# Mutations in a minibinder against a TetR family regulator

The binder covers a mostly helical surface on a TetR family transcriptional regulator from Actinomycetes. This surface takes in a stretch near the N-terminus, where charged and nonpolar side chains are interspersed, and a neighbouring patch from later in the chain. The binder, a 77-residue miniprotein, lays two helices against it.

Target sequence: MPRIDAPTVAEHRANQERALLDAARVVLLQKGPQAVTPAAVGAAAGLARSSVYKYFRSGDEILAKIVSDALAEWGERVRDTVERAETPAGQLDAYVRTTLALAASGAHRIAVLGGTLPRDEAARRDLAHAHHDLAAPLRAALNDMGNPDPDLTADLIDGALGRAIERIDSGRLHDEIAPETVAFVRRAVGISHRPPRTRSKS

Starting binder sequence: MSEEELKKKLQILKALKEMLIMKANEFEQIVRKFIAKVRRKGGKVTKEEKEEFVRQLEDLFKRIRIIVTQLLKLFNQ

Folding the sequences together gives this model.
């Protein structure tokens, strides 16, 4: 009888890879991106450096993977929230609020710390592409509102969000920053200060 | 401890906390999938299926230990 749920060699490798990546995230958070090396990740995971090389060829590869995974996860959380909003204006609000809430929770730290190192051209291009894809729900909402240049407007909004995130990281309260940031973004795109109604519920 | 050191440690604490929340979600998924399998098979899960469930939990807890170890060190210096 075939073993439907028994682990395969591929499943065992995937589990080991996940453990190494978690160790790498810890190294990144504690010691910074320059410290993410096969030796340091191996030590943090309780594995020999040679064992790490079975999965990753370099510290740059490890770093690229954890940053890419962090951006994808962040994007999923933002997309999930934005997609529940009923109107394009509501989607804009959800994008801004969720981005700031995730930053206040610390969810942005892996991507921020890991994205600061110079890397080869392909890695820089992949990172820039991932950041652009992260804003896809924002661009869609702006387009649905009839914004004349959704790409530029999204870039400007993300810039403003970056500054708001810096203030949260420096100790400003999320509850103080988020309403002001939402109001600023709404004015910038020509939406009234009055928030759109949420979906009716009983 | 300086104000600056405390701010840095709090940022790390928040990030480690987020990693643990993700591990809790993985734990829930592992357990839910096993319970669903037990119900679908009328309790007739194999020895191999039980061993796989245990291995999945062991692998998850190893990853959790990595995070917790660093969390406990964060304020013990």
């Amino acid at each position: 009888m075939p073993r439907i749920d028994a682990p395969t060699v591929a499943e065992h490798r995937a589990n080991q890879e996940r453990a190494l990546l978690d160790a790498a995230r810890v190294v990144l958070l504690q010691k910074g991106p320059q410290a993410v090396t096969p030796a340091a990740v191996g030590a943090a995971a309780g594995l020999a450096r040679s064992s790490v090389y079975k999965y990753f060829r370099s510290g740059d590869e490890i770093l690229a993977k954890i940053v890419s995974d962090a951006l994808a996860e962040w994007g999923e959380r933002v997309r999930d929230t934005v997609e529940r909003a009923e109107t394009p204006a509501g989607q804009l609000d959800a994008y801004v609020r969720t981005t700031l809430a995730l930053a206040a929770s610390g969810a942005h730290r892996i991507a921020v710390l890991g994205g600061t190192l110079p890397r080869d051209e392909a890695a820089r291009r992949d990172l820039a592409h991932a950041h652009h894809d992260l804003a896809a729900p924002l661009r869609a909402a702006l387009n649905d509102m009839g914004n004349p240049d959704p790409d530029l407007t999204a870039d400007l909004i993300d810039g403003a969000l970056g500054r708001a995130i810096e203030r949260i990281d420096s100790g400003r309260l999320h509850d103080e920053i988020a309403p002001e940031t939402v109001a600023f973004v709404r004015r910038a795109v020509g939406i009234s200060h009055r928030p759109p109604r949420t979906r009716s519920k009983s | 401890m300086s104000e600056e050191e405390l701010k840095k440690k709090l940022q790390i604490l928040k990030a480690l906390k987020e990693m643990l929340i993700m591990k809790a979600n993985e734990f829930e998924q592992i357990v839910r999938k096993f319970i669903a399998k037990v119900r679908r098979k009328g309790g007739k899960v194999t020895k191999e299926e039980k061993e796989e469930f245990v291995r999945q939990l062991e692998d998850l807890f190893k990853r959790i230990r990595i995070i917790v170890t660093q969390l406990l060190k964060l304020f013990n210096q």

All structures and binding effects described here are computed predictions, not measurements. Each step mutates the baseline, meaning the best design so far, and is compared with it.

## Step 1: I35E

Due to I35E, the predicted interaction is reinforced. Binder position 35, in helix 1, makes no steady contact with the target as either isoleucine or glutamate. Elsewhere, binder Gln70 gains packing against target Gln30, but the contacts do not show how the mutation brings this about. I35E enters the baseline.

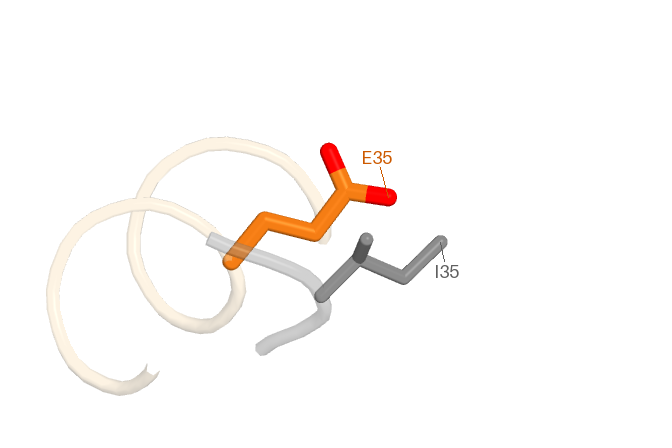
The I35E site, with the old side chain in gray and the new one in orange; target residues, blue in the close-ups, are too distant to appear here. Throughout, dashed lines are the polar contacts of just the one model drawn; the text follows the consensus of the predictions, so the two can differ.

## Step 2: Q70D

It would seem that Q70D leaves predicted affinity about where it was. In binder helix 2, Gln70 lies against target Val26 and Gln30, whereas the shorter aspartate reaches only Val26. The Gln30 contact therefore appears dispensable. The baseline keeps Gln70.

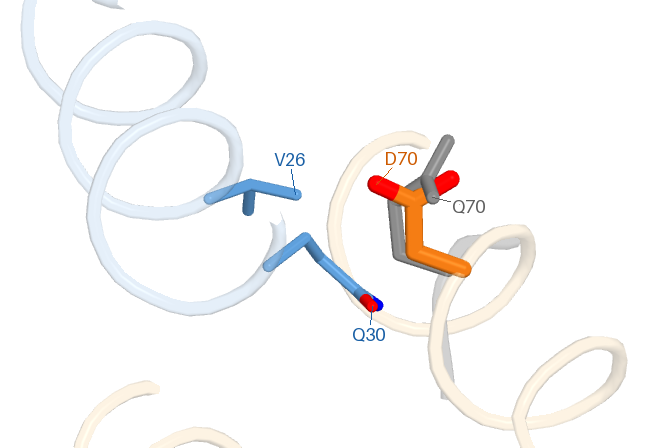
Q70D beside target Val26 and Gln30.

## Step 3: D59Y

Binding-wise, the D59Y variant is predicted to be improved. Binder Asp59, in helix 2, packs against target Asn15 and hydrogen-bonds to it. Tyrosine keeps only the packing, and binder Arg63 loses some packing against target Asp22. The contacts reveal no gain, although a broad, uncharged ring may cover this surface better than a small carboxylate. D59Y is carried forward.

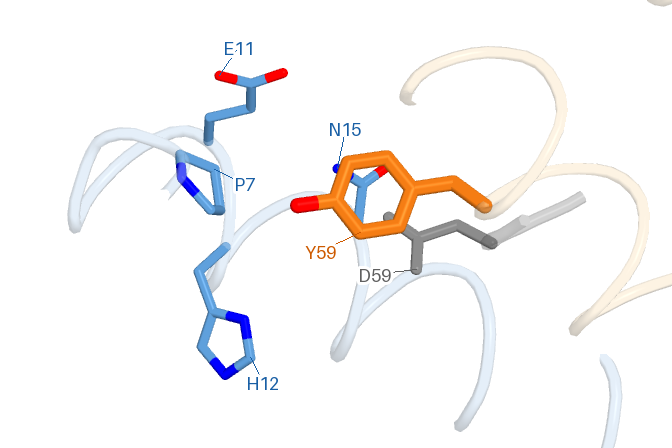
D59Y with target Pro7, Glu11, His12 and Asn15.

## Step 4: E18D

Here E18D is examined. Modelled binding is essentially unaffected by it. Binder Glu18, in helix 1, forms a salt bridge with target Arg77, hydrogen-bonds to Ser105 and rests against Ser105 and Ala107. Aspartate retains the bridge and the Ala107 contact but lets go of Ser105. Binder Met22 meanwhile gains contact with target Arg77, which may compensate. Glu18 stays.

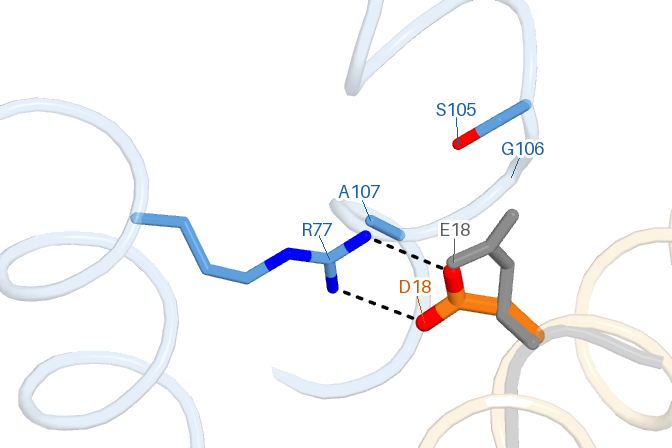
E18D with target Arg77, Ser105, Gly106 and Ala107.

## Step 5: K14Q+K23L+R55Q+I67T

In the K14Q+K23L+R55Q+I67T variant, the predicted bond with the target is far weaker than in the baseline, and no reliable binding arrangement emerges. In the baseline, binder Lys14 hydrogen-bonds to the backbone of target Ala104, Lys23 pairs with target Asp22, Arg55 rests on target Pro7, and Ile67 grazes target Val26. Losing the salt bridge is a plausible cost, but no single mutation can be blamed. The set is discarded.

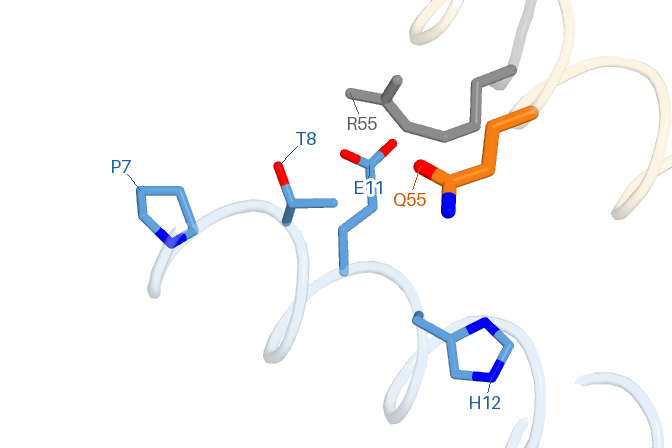
R55Q with target Pro7, Thr8, Glu11 and His12.

## Step 6: R63K

Due to R63K, the predicted interaction is severely undermined. Binder Arg63, in helix 2, packs against target Arg18 and Ala19 and forms a salt bridge with Asp22, despite the nearby like charge of Arg18. The lysine variant cannot be placed with confidence. Positive charge alone thus seems insufficient, and the reach and flat, hydrogen-bonding guanidinium group of arginine probably matter. Arg63 is retained.

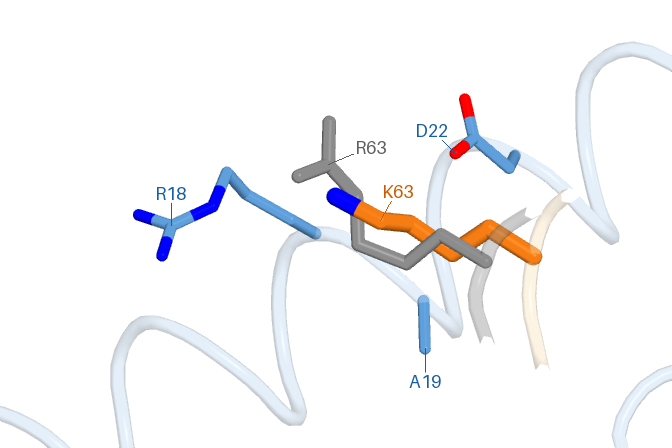
R63K with target Arg18, Ala19 and Asp22.

## Step 7: Q70A

It would seem that Q70A leaves predicted affinity higher. Alanine keeps the contact with target Val26 and gives up the packing and backbone hydrogen bond to Gln30, while binder Ile66 gains contact with target Ala45. Aspartate also shed Gln30, without benefit, so the advantage may come from a small, nonpolar, helix-favoring residue beside Val26. Q70A joins the baseline.

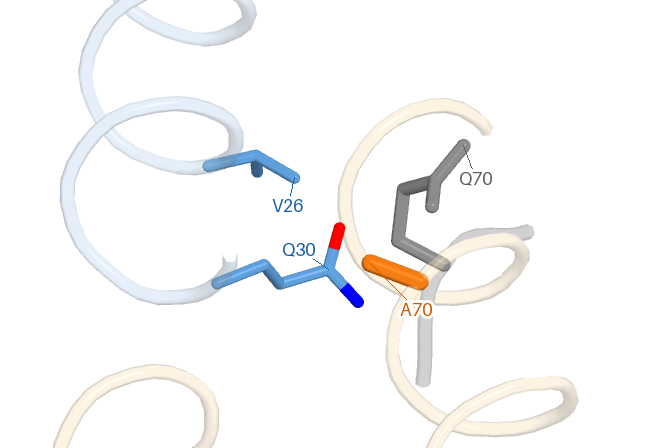
Q70A beside target Val26 and Gln30.

## Step 8: Q11Y+K14R+K62Q+R63Y

Binding-wise, the Q11Y+K14R+K62Q+R63Y variant is predicted to be heavily impaired, with no dependable model of the complex. Binder Gln11, in helix 1, had hydrogen-bonded to target Arg109 and the backbone of Asp169, and binder Lys14 to the backbone of target Ala104. Binder Lys62 had only brushed target Gln16 and Ala45. Step 6 makes the loss of Arg63 a suspect, though this variant does not isolate it. The baseline stands.

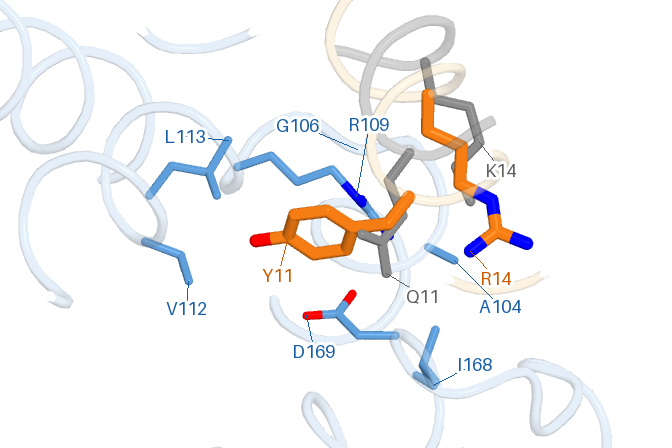
Q11Y and K14R with target residues including Ala104, Arg109 and Asp169.

## Step 9: Q11R+L16K+E18L+K47F

Here Q11R+L16K+E18L+K47F is examined. Predicted binding is greatly diminished by it, and the binder shifts on the target. Binder Arg11 hydrogen-bonds to the backbone of target Gln30 instead of Arg109 and Asp169. Binder Lys16 loses the packing that leucine had against target Leu29. Binder Leu18 trades the Arg77 salt bridge and Ser105 hydrogen bond for contacts with target Leu29, Gly106 and Ile110, while binder Phe47 reaches target Pro2. The new contacts apparently cannot replace the original seating of helix 1, and the set is dropped.

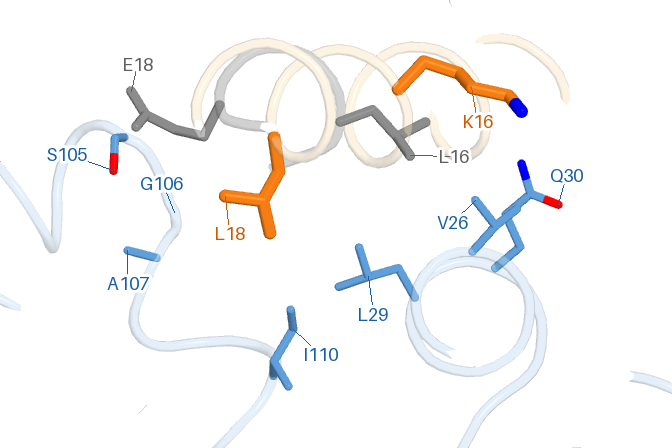
E18L and L16K with target residues including Val26, Leu29, Gly106 and Ile110.

## Step 10: R55I

In the R55I variant, the modelled bond with the target is about as strong as in the baseline. Binder Arg55, in helix 2, lies against target Pro7, which isoleucine only skims. This peripheral contact appears to contribute little. The mutation is not adopted.

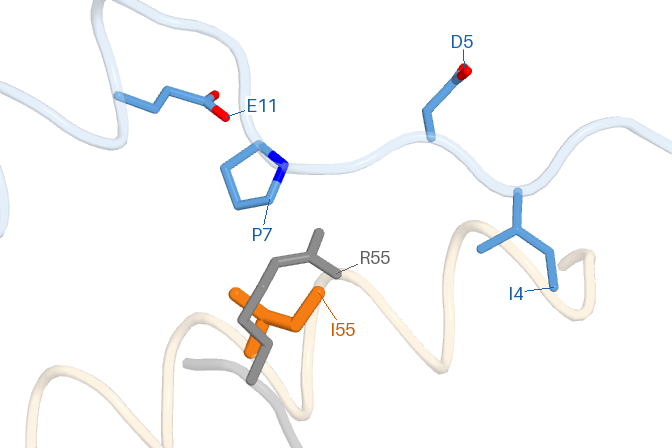
R55I with target Ile4, Asp5, Pro7 and Glu11.

## Step 11: I12L

Due to I12L, the predicted interaction changes little. Either isomer at this helix 1 position packs against target Leu29 and Gln30. Other contacts are reshuffled: binder Met19 gains target Val26 and Ala70 loses it, while binder Leu16 loses target Leu29. The gains and losses seem to balance, and Ile12 remains.

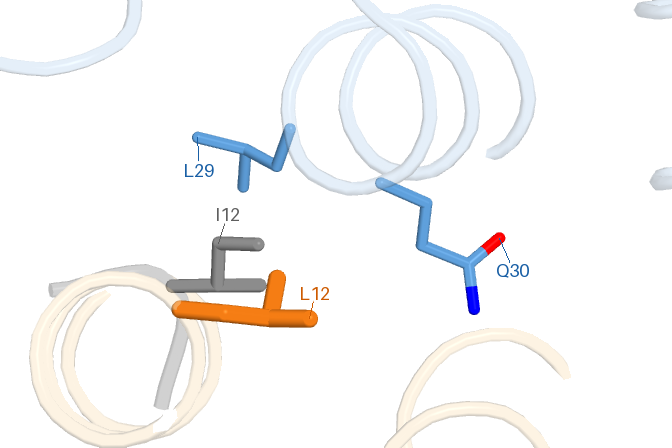
I12L against target Leu29 and Gln30.

## Step 12: R63Y

It would seem that R63Y leaves predicted affinity far lower. Tyrosine packs against target Ala19 and Asp22 but cannot form the salt bridge, and binder Met19 and Ile66 lose contact with target Asp22 and Ala23, respectively. Relieving the like-charge approach to target Arg18 does not make up for this. Together with R63K, the result suggests that the site needs both the charge and the shape of arginine, which is kept.

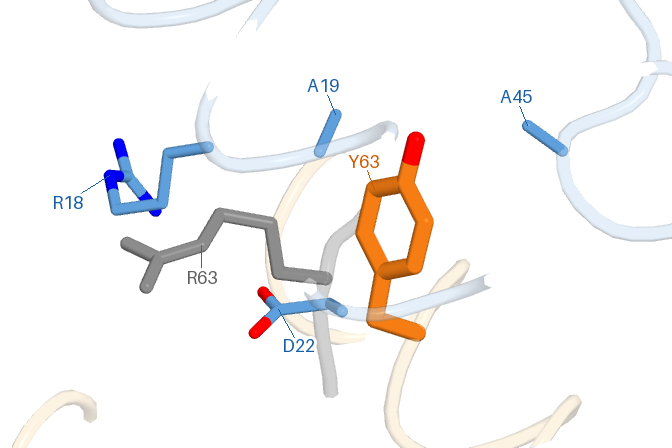
R63Y with target Arg18, Ala19, Asp22 and Ala45.

## Step 13: K23R+K47E+Y59W+N76D

Binding-wise, the K23R+K47E+Y59W+N76D variant is predicted to be improved. Binder Arg23, in helix 1, preserves the salt bridge with target Asp22. Binder Trp59 spreads across target His12, Asn15 and Gln16, where tyrosine covered only Asn15. Binder positions 47, in helix 2, and 76, in a loop, have no steady target contact before or after. The larger ring is a plausible contributor, but its effect is not isolated. All four mutations enter the baseline.

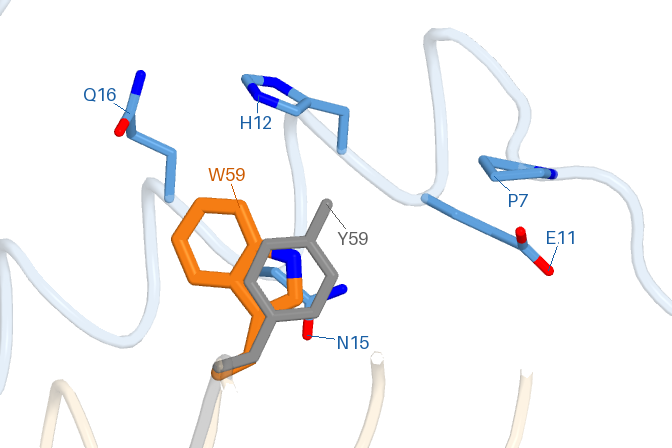
Y59W with target Pro7, Glu11, His12, Asn15 and Gln16.

## Step 14: L16E

Here L16E is examined. Predicted binding is sharply diminished by it, and the binder no longer finds a well-defined position. Binder Leu16 makes a hydrophobic contact with target Leu29. Glutamate would put a charge beside that nonpolar side chain, probably at a high cost in lost hydration. Leu16 stays.

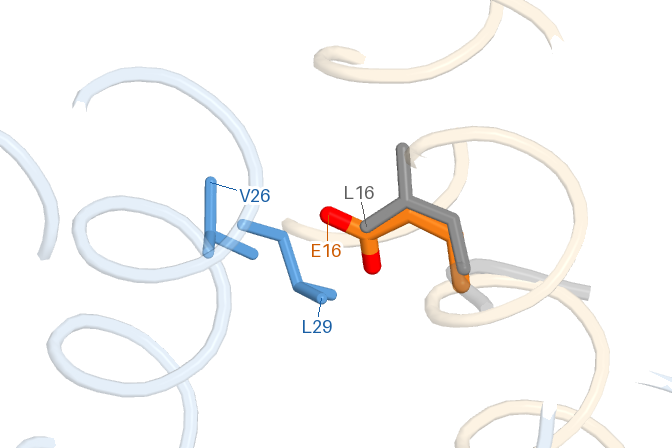
L16E near target Val26 and Leu29, with the variant overlaid on the baseline pose.

## Step 15: Q11Y+K14Q+L16A+E18Q

In the Q11Y+K14Q+L16A+E18Q variant, the predicted bond with the target is much weaker than in the baseline. Binder Tyr11 engages target Arg109 but loses the backbone hydrogen bond to Asp169. Binder Gln14 and Gln18 lose the hydrogen bonds to target Ala104 and Ser105, respectively, and binder Ala16 falls short of target Leu29. These losses along helix 1 may add up, though their shares are unknown. None of the mutations is kept.

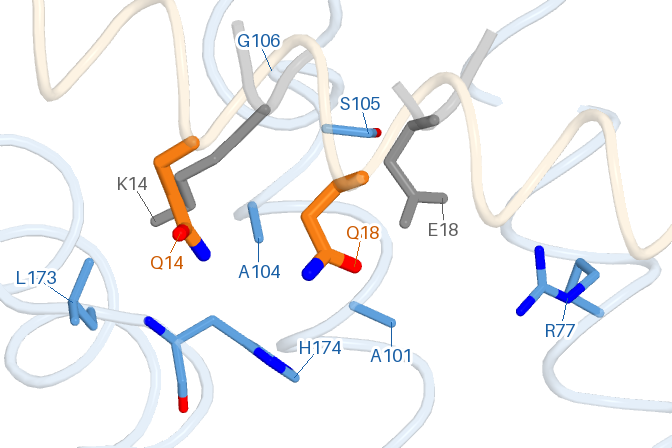
E18Q and K14Q with target residues including Arg77, Ala104, Ser105 and His174.

## Step 16: L16N+E18K+M19E+E52D

Due to L16N+E18K+M19E+E52D, the predicted interaction is badly undermined, leaving no trustworthy binding geometry. On the binder, Asn16 replaces the hydrophobic partner of target Leu29, and Lys18 reverses the charge beside target Ser105. Glu19 puts an acid where methionine lay against target Asp22 and Arg25, while position 52 stays acidic near target Glu11. Any of the helix 1 changes could be responsible. The baseline is unchanged.

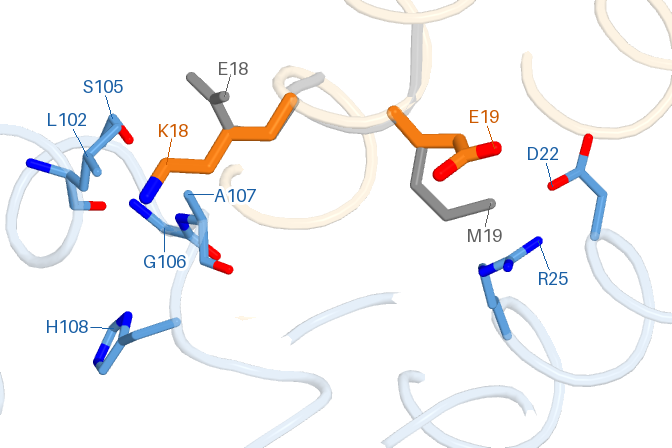
E18K and M19E with target residues including Asp22, Arg25, Ser105 and Ala107, with the variant overlaid on the baseline pose.

## Step 17: K14F

It would seem that K14F leaves predicted affinity roughly where it was. Phenylalanine loses the hydrogen bond to the backbone of target Ala104 but still packs against Ser105. That hydrogen bond, and the lysine charge, thus appear dispensable when a bulky side chain keeps the packing. The baseline retains Lys14.

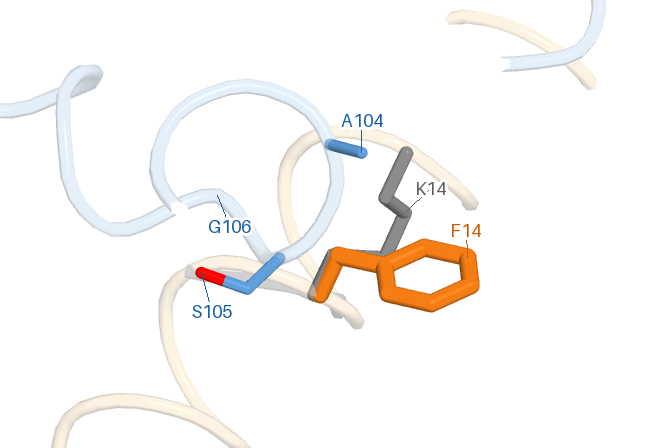
K14F with target Ala104, Ser105 and Gly106.

## Step 18: E52D

Binding-wise, the E52D variant is predicted to be essentially unchanged. Either acid at this helix 2 position sits close to target Glu11, so shortening the side chain leaves the like-charge pairing in place. E52D is not adopted.

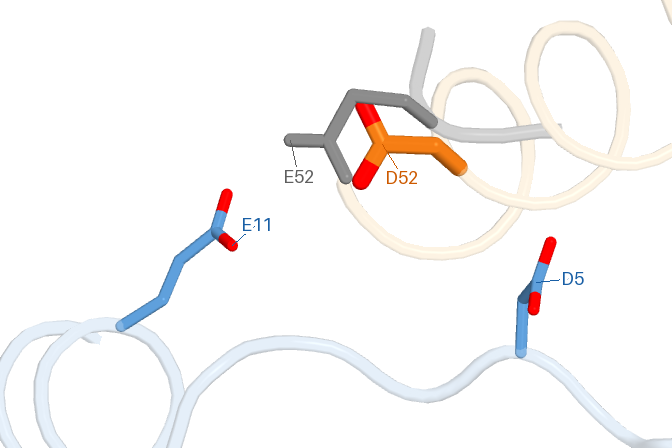
E52D with target Asp5 and Glu11.

## The resulting design

The best design overall is the baseline from step 13, which differs from the start by K23R+I35E+K47E+D59W+Q70A+N76D. It is predicted to bind far better than the starting design, and its interface is modelled with confidence.

Final binder sequence: MSEEELKKKLQILKALKEMLIMRANEFEQIVRKFEAKVRRKGGKVTEEEKEEFVRQLEWLFKRIRIIVTALLKLFDQ

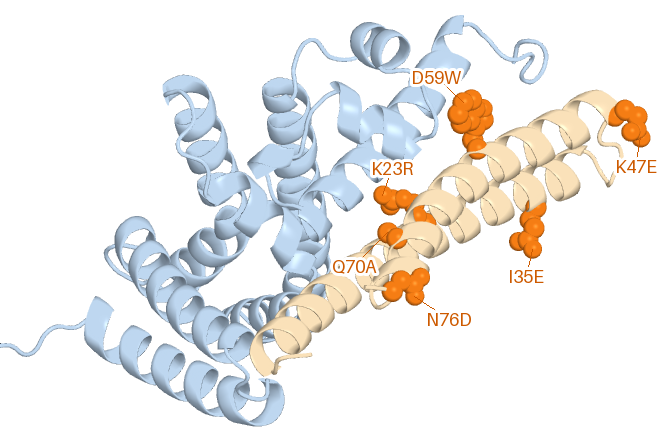
The whole final complex, with the target in pale blue, the binder in pale orange and the side chains that differ from the start as orange spheres.

## What this target wants from a binder

The predictions favor arginine at binder position 63, paired with target Asp22, and a hydrophobic leucine at position 16, against target Leu29. These have the clearest support from single mutations. A second basic residue at binder position 23 also pairs with target Asp22 in every baseline. At binder position 59 the predictions favor a large aromatic ring over target Asn15, with tryptophan extending to His12 and Gln16. At position 70 they favor a small nonpolar residue beside target Val26.

In the favored model, binder Gln11 and Lys14 hydrogen-bond to the target backbone at Asp169 and Ala104, and binder Lys17 and Glu18 engage target Ser105. There is some latitude: the binder tolerates Leu12, Phe14, Asp18, Asp52 or Ile55 individually, with no clear predicted gain.

The predictions argue against lysine or tyrosine at binder position 63 and against glutamate at position 16. They also counsel against replacing several contact residues of helix 1 at once, since every such variant is predicted to bind far worse.